Client: A phenylalanine near the C-terminus stands out in this largely acidic site on a DUF7716 domain-containing protein from Pseudomonas xanthosomatis.

The target is: MPEFTRISLREALTNVETLDGDHSLYLPQNIALWTAHCLAIVEDPDAFEDYDAWDNPCEMAAIGYRYVLQCDDLISISEHLRETHPAPTYEQLFEAFIFYFENDAFI

My 86-residue starting minibinder is: NVKFTLNVTQPKKDGGLFTFTAELEVDFEKNSRNELIQQILAFKKEAIAETEKQLKDDPKTFRKVKRKIEKQIAGMKRFVNRHFLQ

Predicted complex (target, then binder):
Amino acid sequence: MPEFTRISLREALTNVETLDGDHSLYLPQNIALWTAHCLAIVEDPDAFEDYDAWDNPCEMAAIGYRYVLQCDDLISISEHLRETHPAPTYEQLFEAFIFYFENDAFI
Amino acid sequence: NVKFTLNVTQPKKDGGLFTFTAELEVDFEKNSRNELIQQILAFKKEAIAETEKQLKDDPKTFRKVKRKIEKQIAGMKRFVNRHFLQ
């Protein structure tokens, strides 16, 4: 059984400063499951040997997870949001995160 | 005009060093935020395609280079957004 660092999506988005920016965020392939309590996997992408055609580690695909963003992206999303919202709520962080994921741009 | 620069250096498995540089010049006065973001995204796509071509026989190095390109592109997107927040 692979042992990966798991944290809730809420923890990942609200505590981005604790993340290694060179690590990647993995979430369930079904975006409807990306709730605050959803368990995200944070892992060094170089720990994976085999990747599929969608740039997902095969080990992640095997458990129904996908690559979402680099943790450096999460840090940048938080930094950008905090320029206008110094104490953002989780809901604001999640909105900014989804916007970035869908648009490849900051909100 | 503002000039954005990609500068990527990545050790290869064969002991050599891969380097890639590219530039994008943009005009903040003639373009909207969305137009600038689209220019940056096209630049990203072209840079990834060119590095993929150069590294077609070394996919592990390409994956690392792609991540570095993505990080630098994110900085460019951040710079554009900060300009229009004023």

Consultant: All structures and outcomes here come from computation, not measurement. Mutations are always in the binder, and residues they touch are the target's.

Client: Are arginine 63 to tyrosine, lysine 64 to tyrosine and leucine 85 to glutamate, all in helix 2, an upgrade? The arginine rests on Tyr51, the lysine grazes Asp46, and the leucine grazes Glu83.

Consultant: No, a large predicted downgrade. No reliable pose emerges, so contacts cannot explain it.

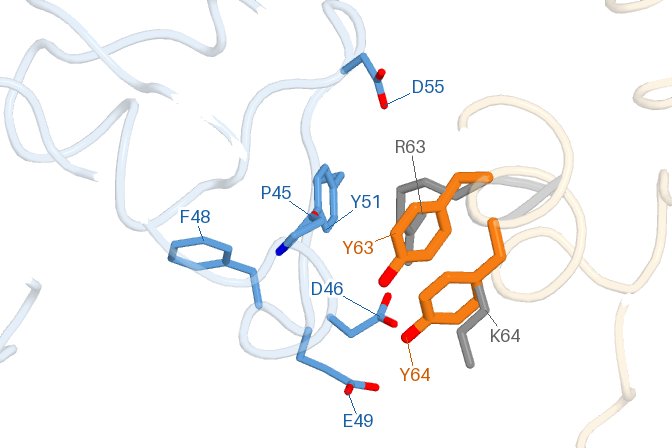
Tyrosines 63 and 64 overlaid on the earlier pose near target Tyr51 and Asp46, with old side chains gray, new ones orange and target residues blue. These views use one predicted model apiece and draw its polar contacts as dashes; the text goes by what most predictions agree on, which may be fewer bonds.

Client: Would arginine 33 to lysine in helix 1, with lysine 60 to asparagine and arginine 82 to methionine in helix 2, mature affinity? The first brushes Ile107; the others form salt bridges with Glu49 and Glu83.

Consultant: No, predicted affinity erodes. Binder Lys33 only brushes His80, and both bridges disappear, which probably explains it.

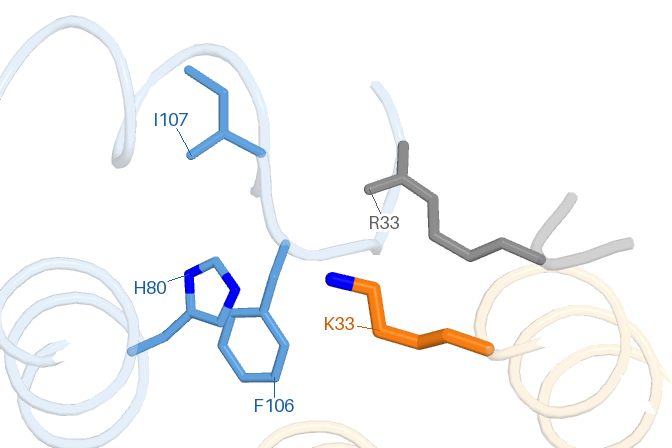
Arginine 33 to lysine, near target His80, Phe106 and Ile107.

Client: Do lysine 44 to isoleucine, lysine 64 to histidine and glutamate 70 to leucine make a poorer binder? The originals respectively bridge to Asp104 from helix 1, graze Asp46 and hydrogen-bond to Gln70.

Consultant: Yes, far poorer in prediction, with no dependable placement. Losing polar partners may contribute.

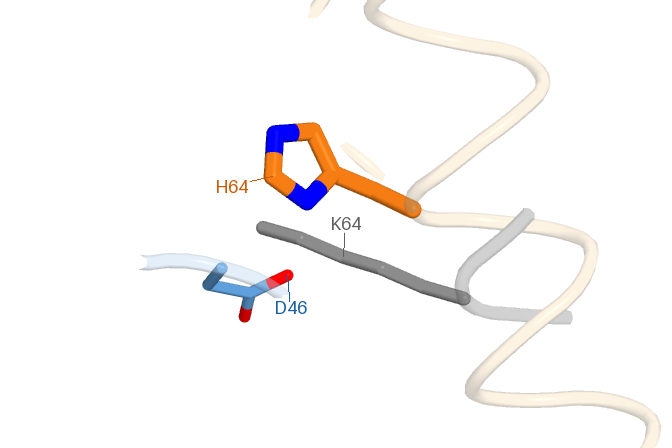
Lysine 64 to histidine, near target Asp46.

Client: If I introduce proline 11 to leucine, arginine 78 to leucine and asparagine 81 to histidine, does binding go down? The strand proline has no steady contact. The arginine hydrogen-bonds to Ser76, the asparagine touches His80, and both meet Phe106.

Consultant: No, predicted binding rises sharply, making this variant the running best. Binder Leu78 and His81 both lie against His80 and Phe106, with the new histidine hydrogen-bonding to His80; position 11 stays uninvolved. Better packing on those rings is plausible, though no mutation is isolated.

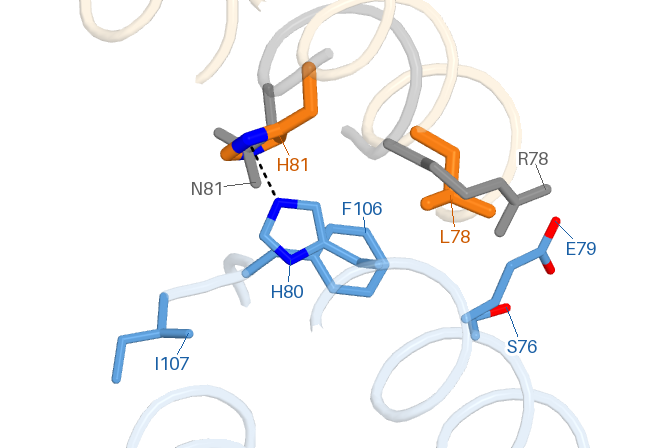
Arginine 78 to leucine and asparagine 81 to histidine, near target His80 and Phe106.

Client: From there, are arginine 67 to methionine, lysine 77 to alanine and arginine 82 to glutamate an upgrade? They currently pair with Asp46, Asp104, and both Glu79 and Glu83, respectively.

Consultant: No, a steep computed downgrade, without a trustworthy pose. Removing three positive charges and adding a negative one probably suits this acidic surface badly.

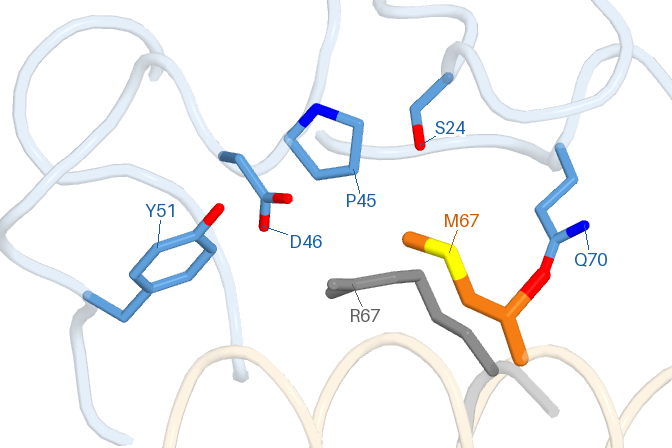
Arginine 67 to methionine, near target Pro45, Asp46 and Gln70.

Client: Would glutamate 70 to threonine, lysine 71 to methionine and alanine 74 to phenylalanine mature affinity? The glutamate bonds to Gln70, the lysine bridges to Asp22, and the alanine skims Asp73, Tyr100 and Phe106.

Consultant: No, modelled affinity erodes severely and placement is uncertain. Lost polar contacts or crowding could be responsible.

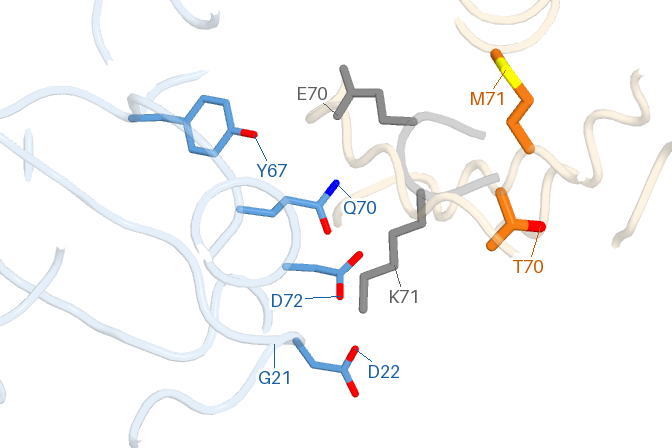
Threonine 70 and methionine 71 overlaid on the earlier pose near target Asp22 and Gln70.

Client: Is a variant taking lysine 64, arginine 67 and lysine 77 each to tyrosine a poorer binder? The first two contact Asp46; the third bonds to Tyr100 and Asp104.

Consultant: Yes, predicted to be much poorer, with no settled pose. Neutral rings presumably cannot replace the salt bridges.

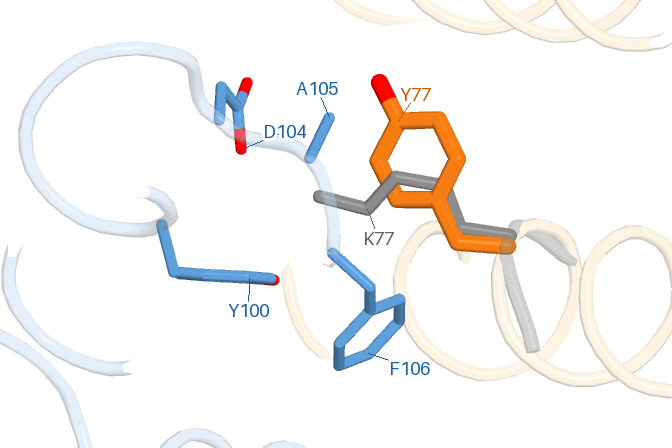
Lysine 77 to tyrosine, overlaid on the earlier pose near target Tyr100 and Asp104.

Client: With arginine 63 to methionine, lysine 71 to leucine and lysine 77 to arginine, does binding go down? Their partners include Tyr51, Asp22 and Asp104, respectively.

Consultant: Yes, expected binding plunges, leaving no credible arrangement. Keeping the charge at 77 is not enough in this combination.

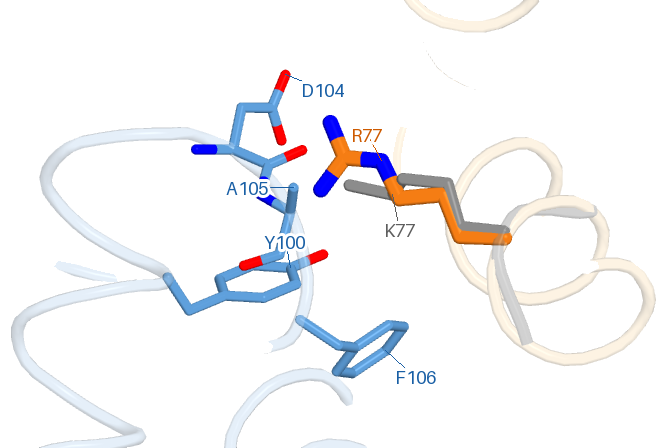
Lysine 77 to arginine, overlaid on the earlier pose near target Asp104 and Phe106.

Client: Are glutamate 70 to glutamine, lysine 71 to glutamate and leucine 78 to aspartate an upgrade? They touch Gln70, Asp22, and the His80 and Phe106 rings, respectively.

Consultant: No, a major predicted downgrade, with the pose unresolved. The acidic target may repel the new carboxylates.

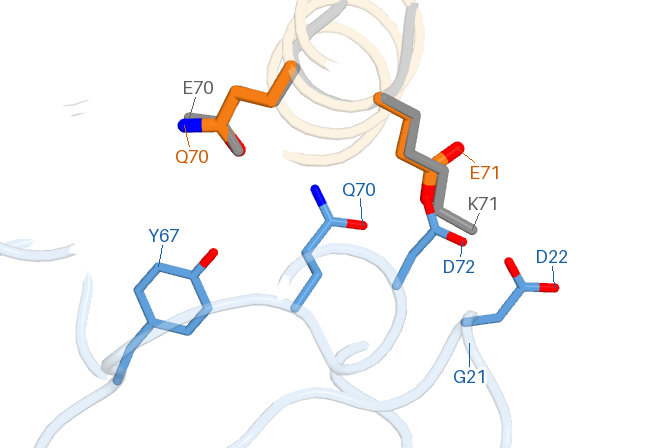
Glutamine 70 and glutamate 71 overlaid on the earlier pose near target Asp22 and Gln70.

Client: Would leucine 41 to proline, lysine 60 to methionine and leucine 78 to glutamate mature affinity? The first rests on Asp104, the second grazes Glu49, and the third covers His80 and Phe106.

Consultant: No, computed affinity erodes greatly. The proline still meets Asp104, and the methionine skims Phe48 and Tyr51. The glutamate keeps Phe106 but approaches Glu79, which loses its bridge to binder Arg82. Repulsion is a likely cost, and proline may strain helix 1.

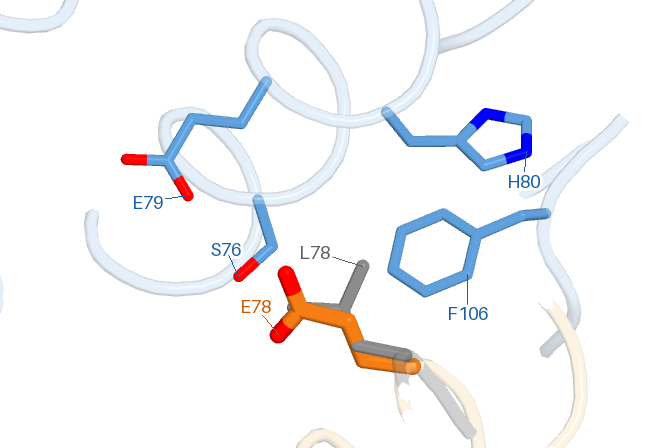
Leucine 78 to glutamate, near target Glu79 and Phe106.

Client: Do leucine 41 to phenylalanine, arginine 63 to glutamine and lysine 77 to methionine make a poorer binder? The leucine meets Asp104, the arginine Tyr51, and the lysine Tyr100, Asp104 and Phe106.

Consultant: Yes, far poorer as modelled, with no reliable placement. Methionine lacks lysine's charged, hydrogen-bonding tip, which may matter.

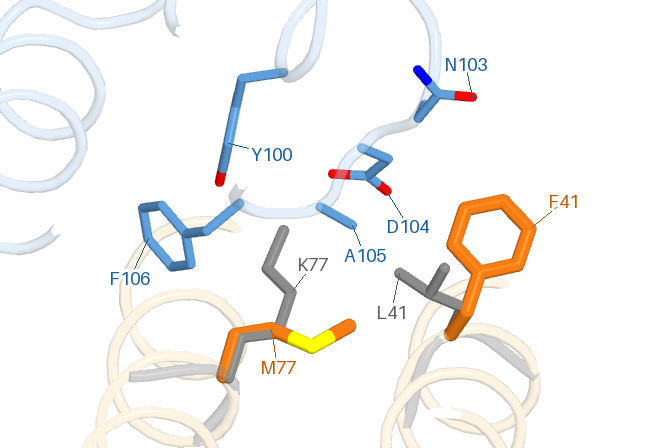
Phenylalanine 41 and methionine 77 overlaid on the earlier pose near target Tyr100 and Asp104.

Client: If I introduce leucine 41 to methionine, alanine 74 to leucine and arginine 82 to lysine, does binding go down? The leucine touches Asp104, the alanine skims Tyr100 and Phe106, and the arginine bridges to Glu79 and Glu83.

Consultant: Yes, predicted binding drops. The methionine keeps Asp104, and binder Leu74 nestles among Asp72, Asp73, Ser76, Tyr100 and Phe106. However, position 82 loses both bridges and binder Lys77 leaves Phe106, perhaps outweighing that packing and new bridges elsewhere.

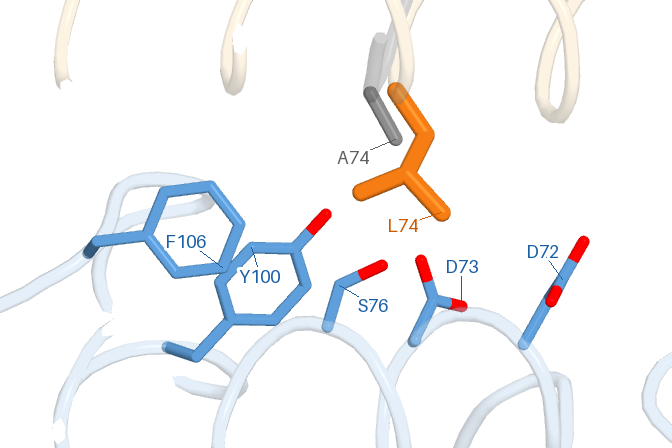
Alanine 74 to leucine, near target Asp73, Tyr100 and Phe106.

Client: Are arginine 67 to glycine, lysine 71 to arginine and leucine 78 to arginine an upgrade? The first two bridge to Asp46 and Asp22; the leucine covers His80 and Phe106.

Consultant: No, a large modelled downgrade, lacking a convincing pose. Glycine removes a bridging side chain and may loosen helix 2.

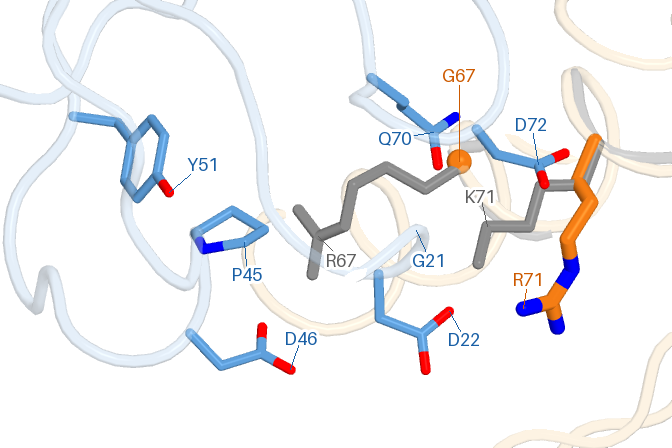
Glycine 67 and arginine 71 overlaid on the earlier pose near target Asp46 and Asp22.

Client: Would glutamate 70 to alanine, alanine 74 to glutamate and leucine 78 to glutamate mature affinity? The originals bond to Gln70, graze Asp73 and lean on Phe106, respectively.

Consultant: No, expected affinity erodes heavily, and the arrangement is unclear. Acids near target Asp73 and Glu79 probably meet repulsion.

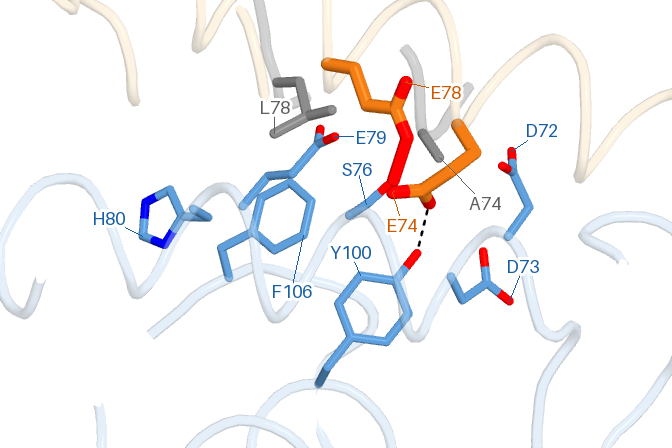
Alanine 74 and leucine 78 each to glutamate, near target Asp73 and Glu79.

Client: Do lysine 64 to tyrosine, arginine 67 to tryptophan and lysine 71 to asparagine give a poorer binder? The first two engage Asp46, the third Asp22.

Consultant: Yes, much poorer in prediction, with no firm pose. Lost charge pairing is a likely cause.

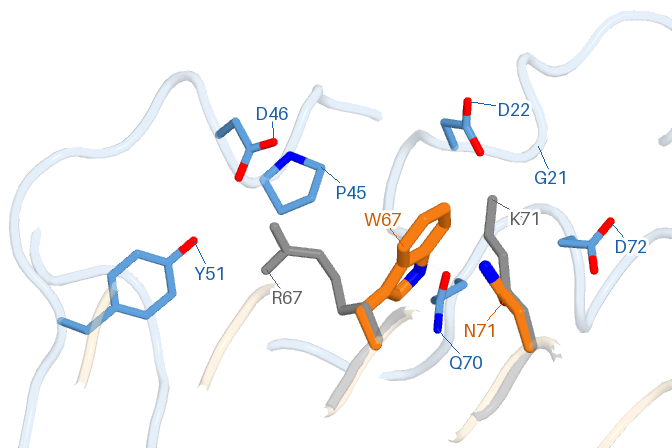
Tryptophan 67 and asparagine 71 overlaid on the earlier pose near target Asp46 and Asp22.

Client: With lysine 60 to histidine, glutamate 70 to leucine and arginine 82 to histidine, does binding go down? The lysine grazes Glu49, the glutamate bonds to Gln70, and the arginine bridges to Glu79 and Glu83.

Consultant: Yes, computed binding drops steeply. Position 60 has no steady partner, the leucine only skims Gln70, and binder Arg67 loses its backbone hydrogen bond there. Binder His82 hydrogen-bonds to Glu83, probably a weak substitute for salt bridges.

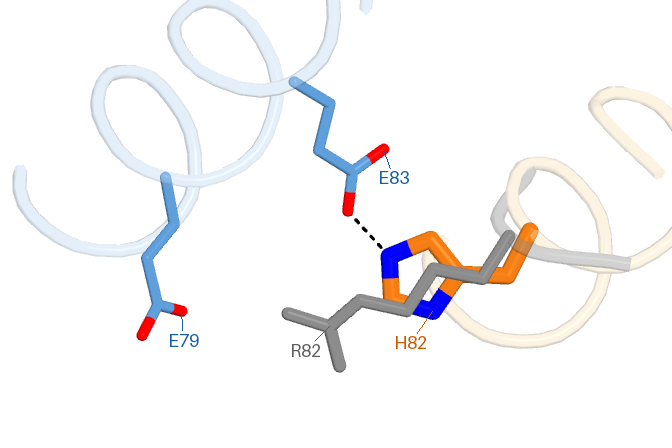
Arginine 82 to histidine, near target Glu79 and Glu83.

Client: Are alanine 74 to leucine, leucine 78 to phenylalanine and histidine 81 to serine an upgrade? The alanine skims Asp73, Tyr100 and Phe106; the others lie against His80 and Phe106.

Consultant: Yes, a predicted upgrade and the new running best. Binder Leu74 again fills the space beside Tyr100 and Phe106, the phenylalanine spans Glu79, His80 and Phe106, and the serine keeps the His80 hydrogen bond. Binder Arg33 and Lys71 gain bonds to the target's backbone. Fuller packing probably helps, but leucine 74 also appears in a losing variant, so credit goes to the combination.

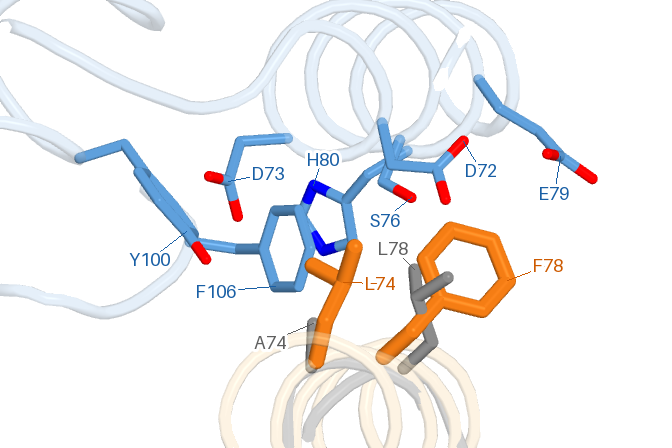
Alanine 74 to leucine and leucine 78 to phenylalanine, near target His80, Tyr100 and Phe106.

Client: Which design is best overall?

Consultant: That variant, predicted to bind far better than the start. It carries Leu11, Leu74, Phe78 and Ser81: NVKFTLNVTQLKKDGGLFTFTAELEVDFEKNSRNELIQQILAFKKEAIAETEKQLKDDPKTFRKVKRKIEKQILGMKFFVSRHFLQ

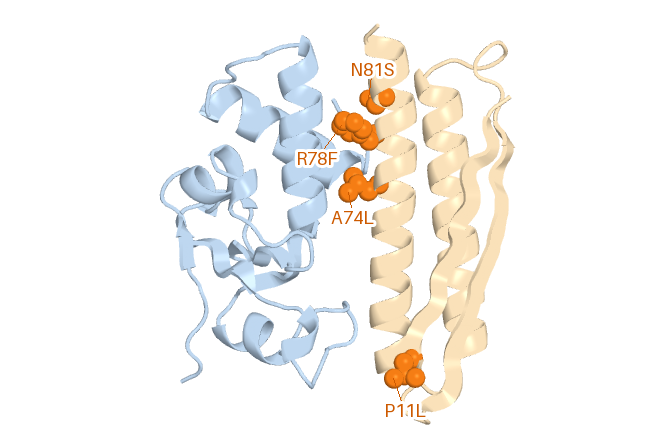
The final complex, target pale blue and binder pale orange, with side chains changed from the start as orange spheres.

Client: What does this target want from a binder?

Consultant: The predictions favor a hydrophobic center on helix 2: leucine at 74 and leucine or phenylalanine at 78 against target Phe106, with a side chain at 81 that hydrogen-bonds to His80.

Around it, they favor keeping binder Arg67, Lys71, Lys77 and Arg82 facing target Asp46, Asp22, Asp104 and Glu83, respectively, and binder Glu70 bonded to Gln70. From helix 1, binder Leu41 and Lys44 engage Asp104, while binder Arg33 holds the target's C-terminal backbone.

They disfavor acids at 71, 74 or 78, and stripping away the positive rim. Because the mutations come in groups, each position's preference remains an inference.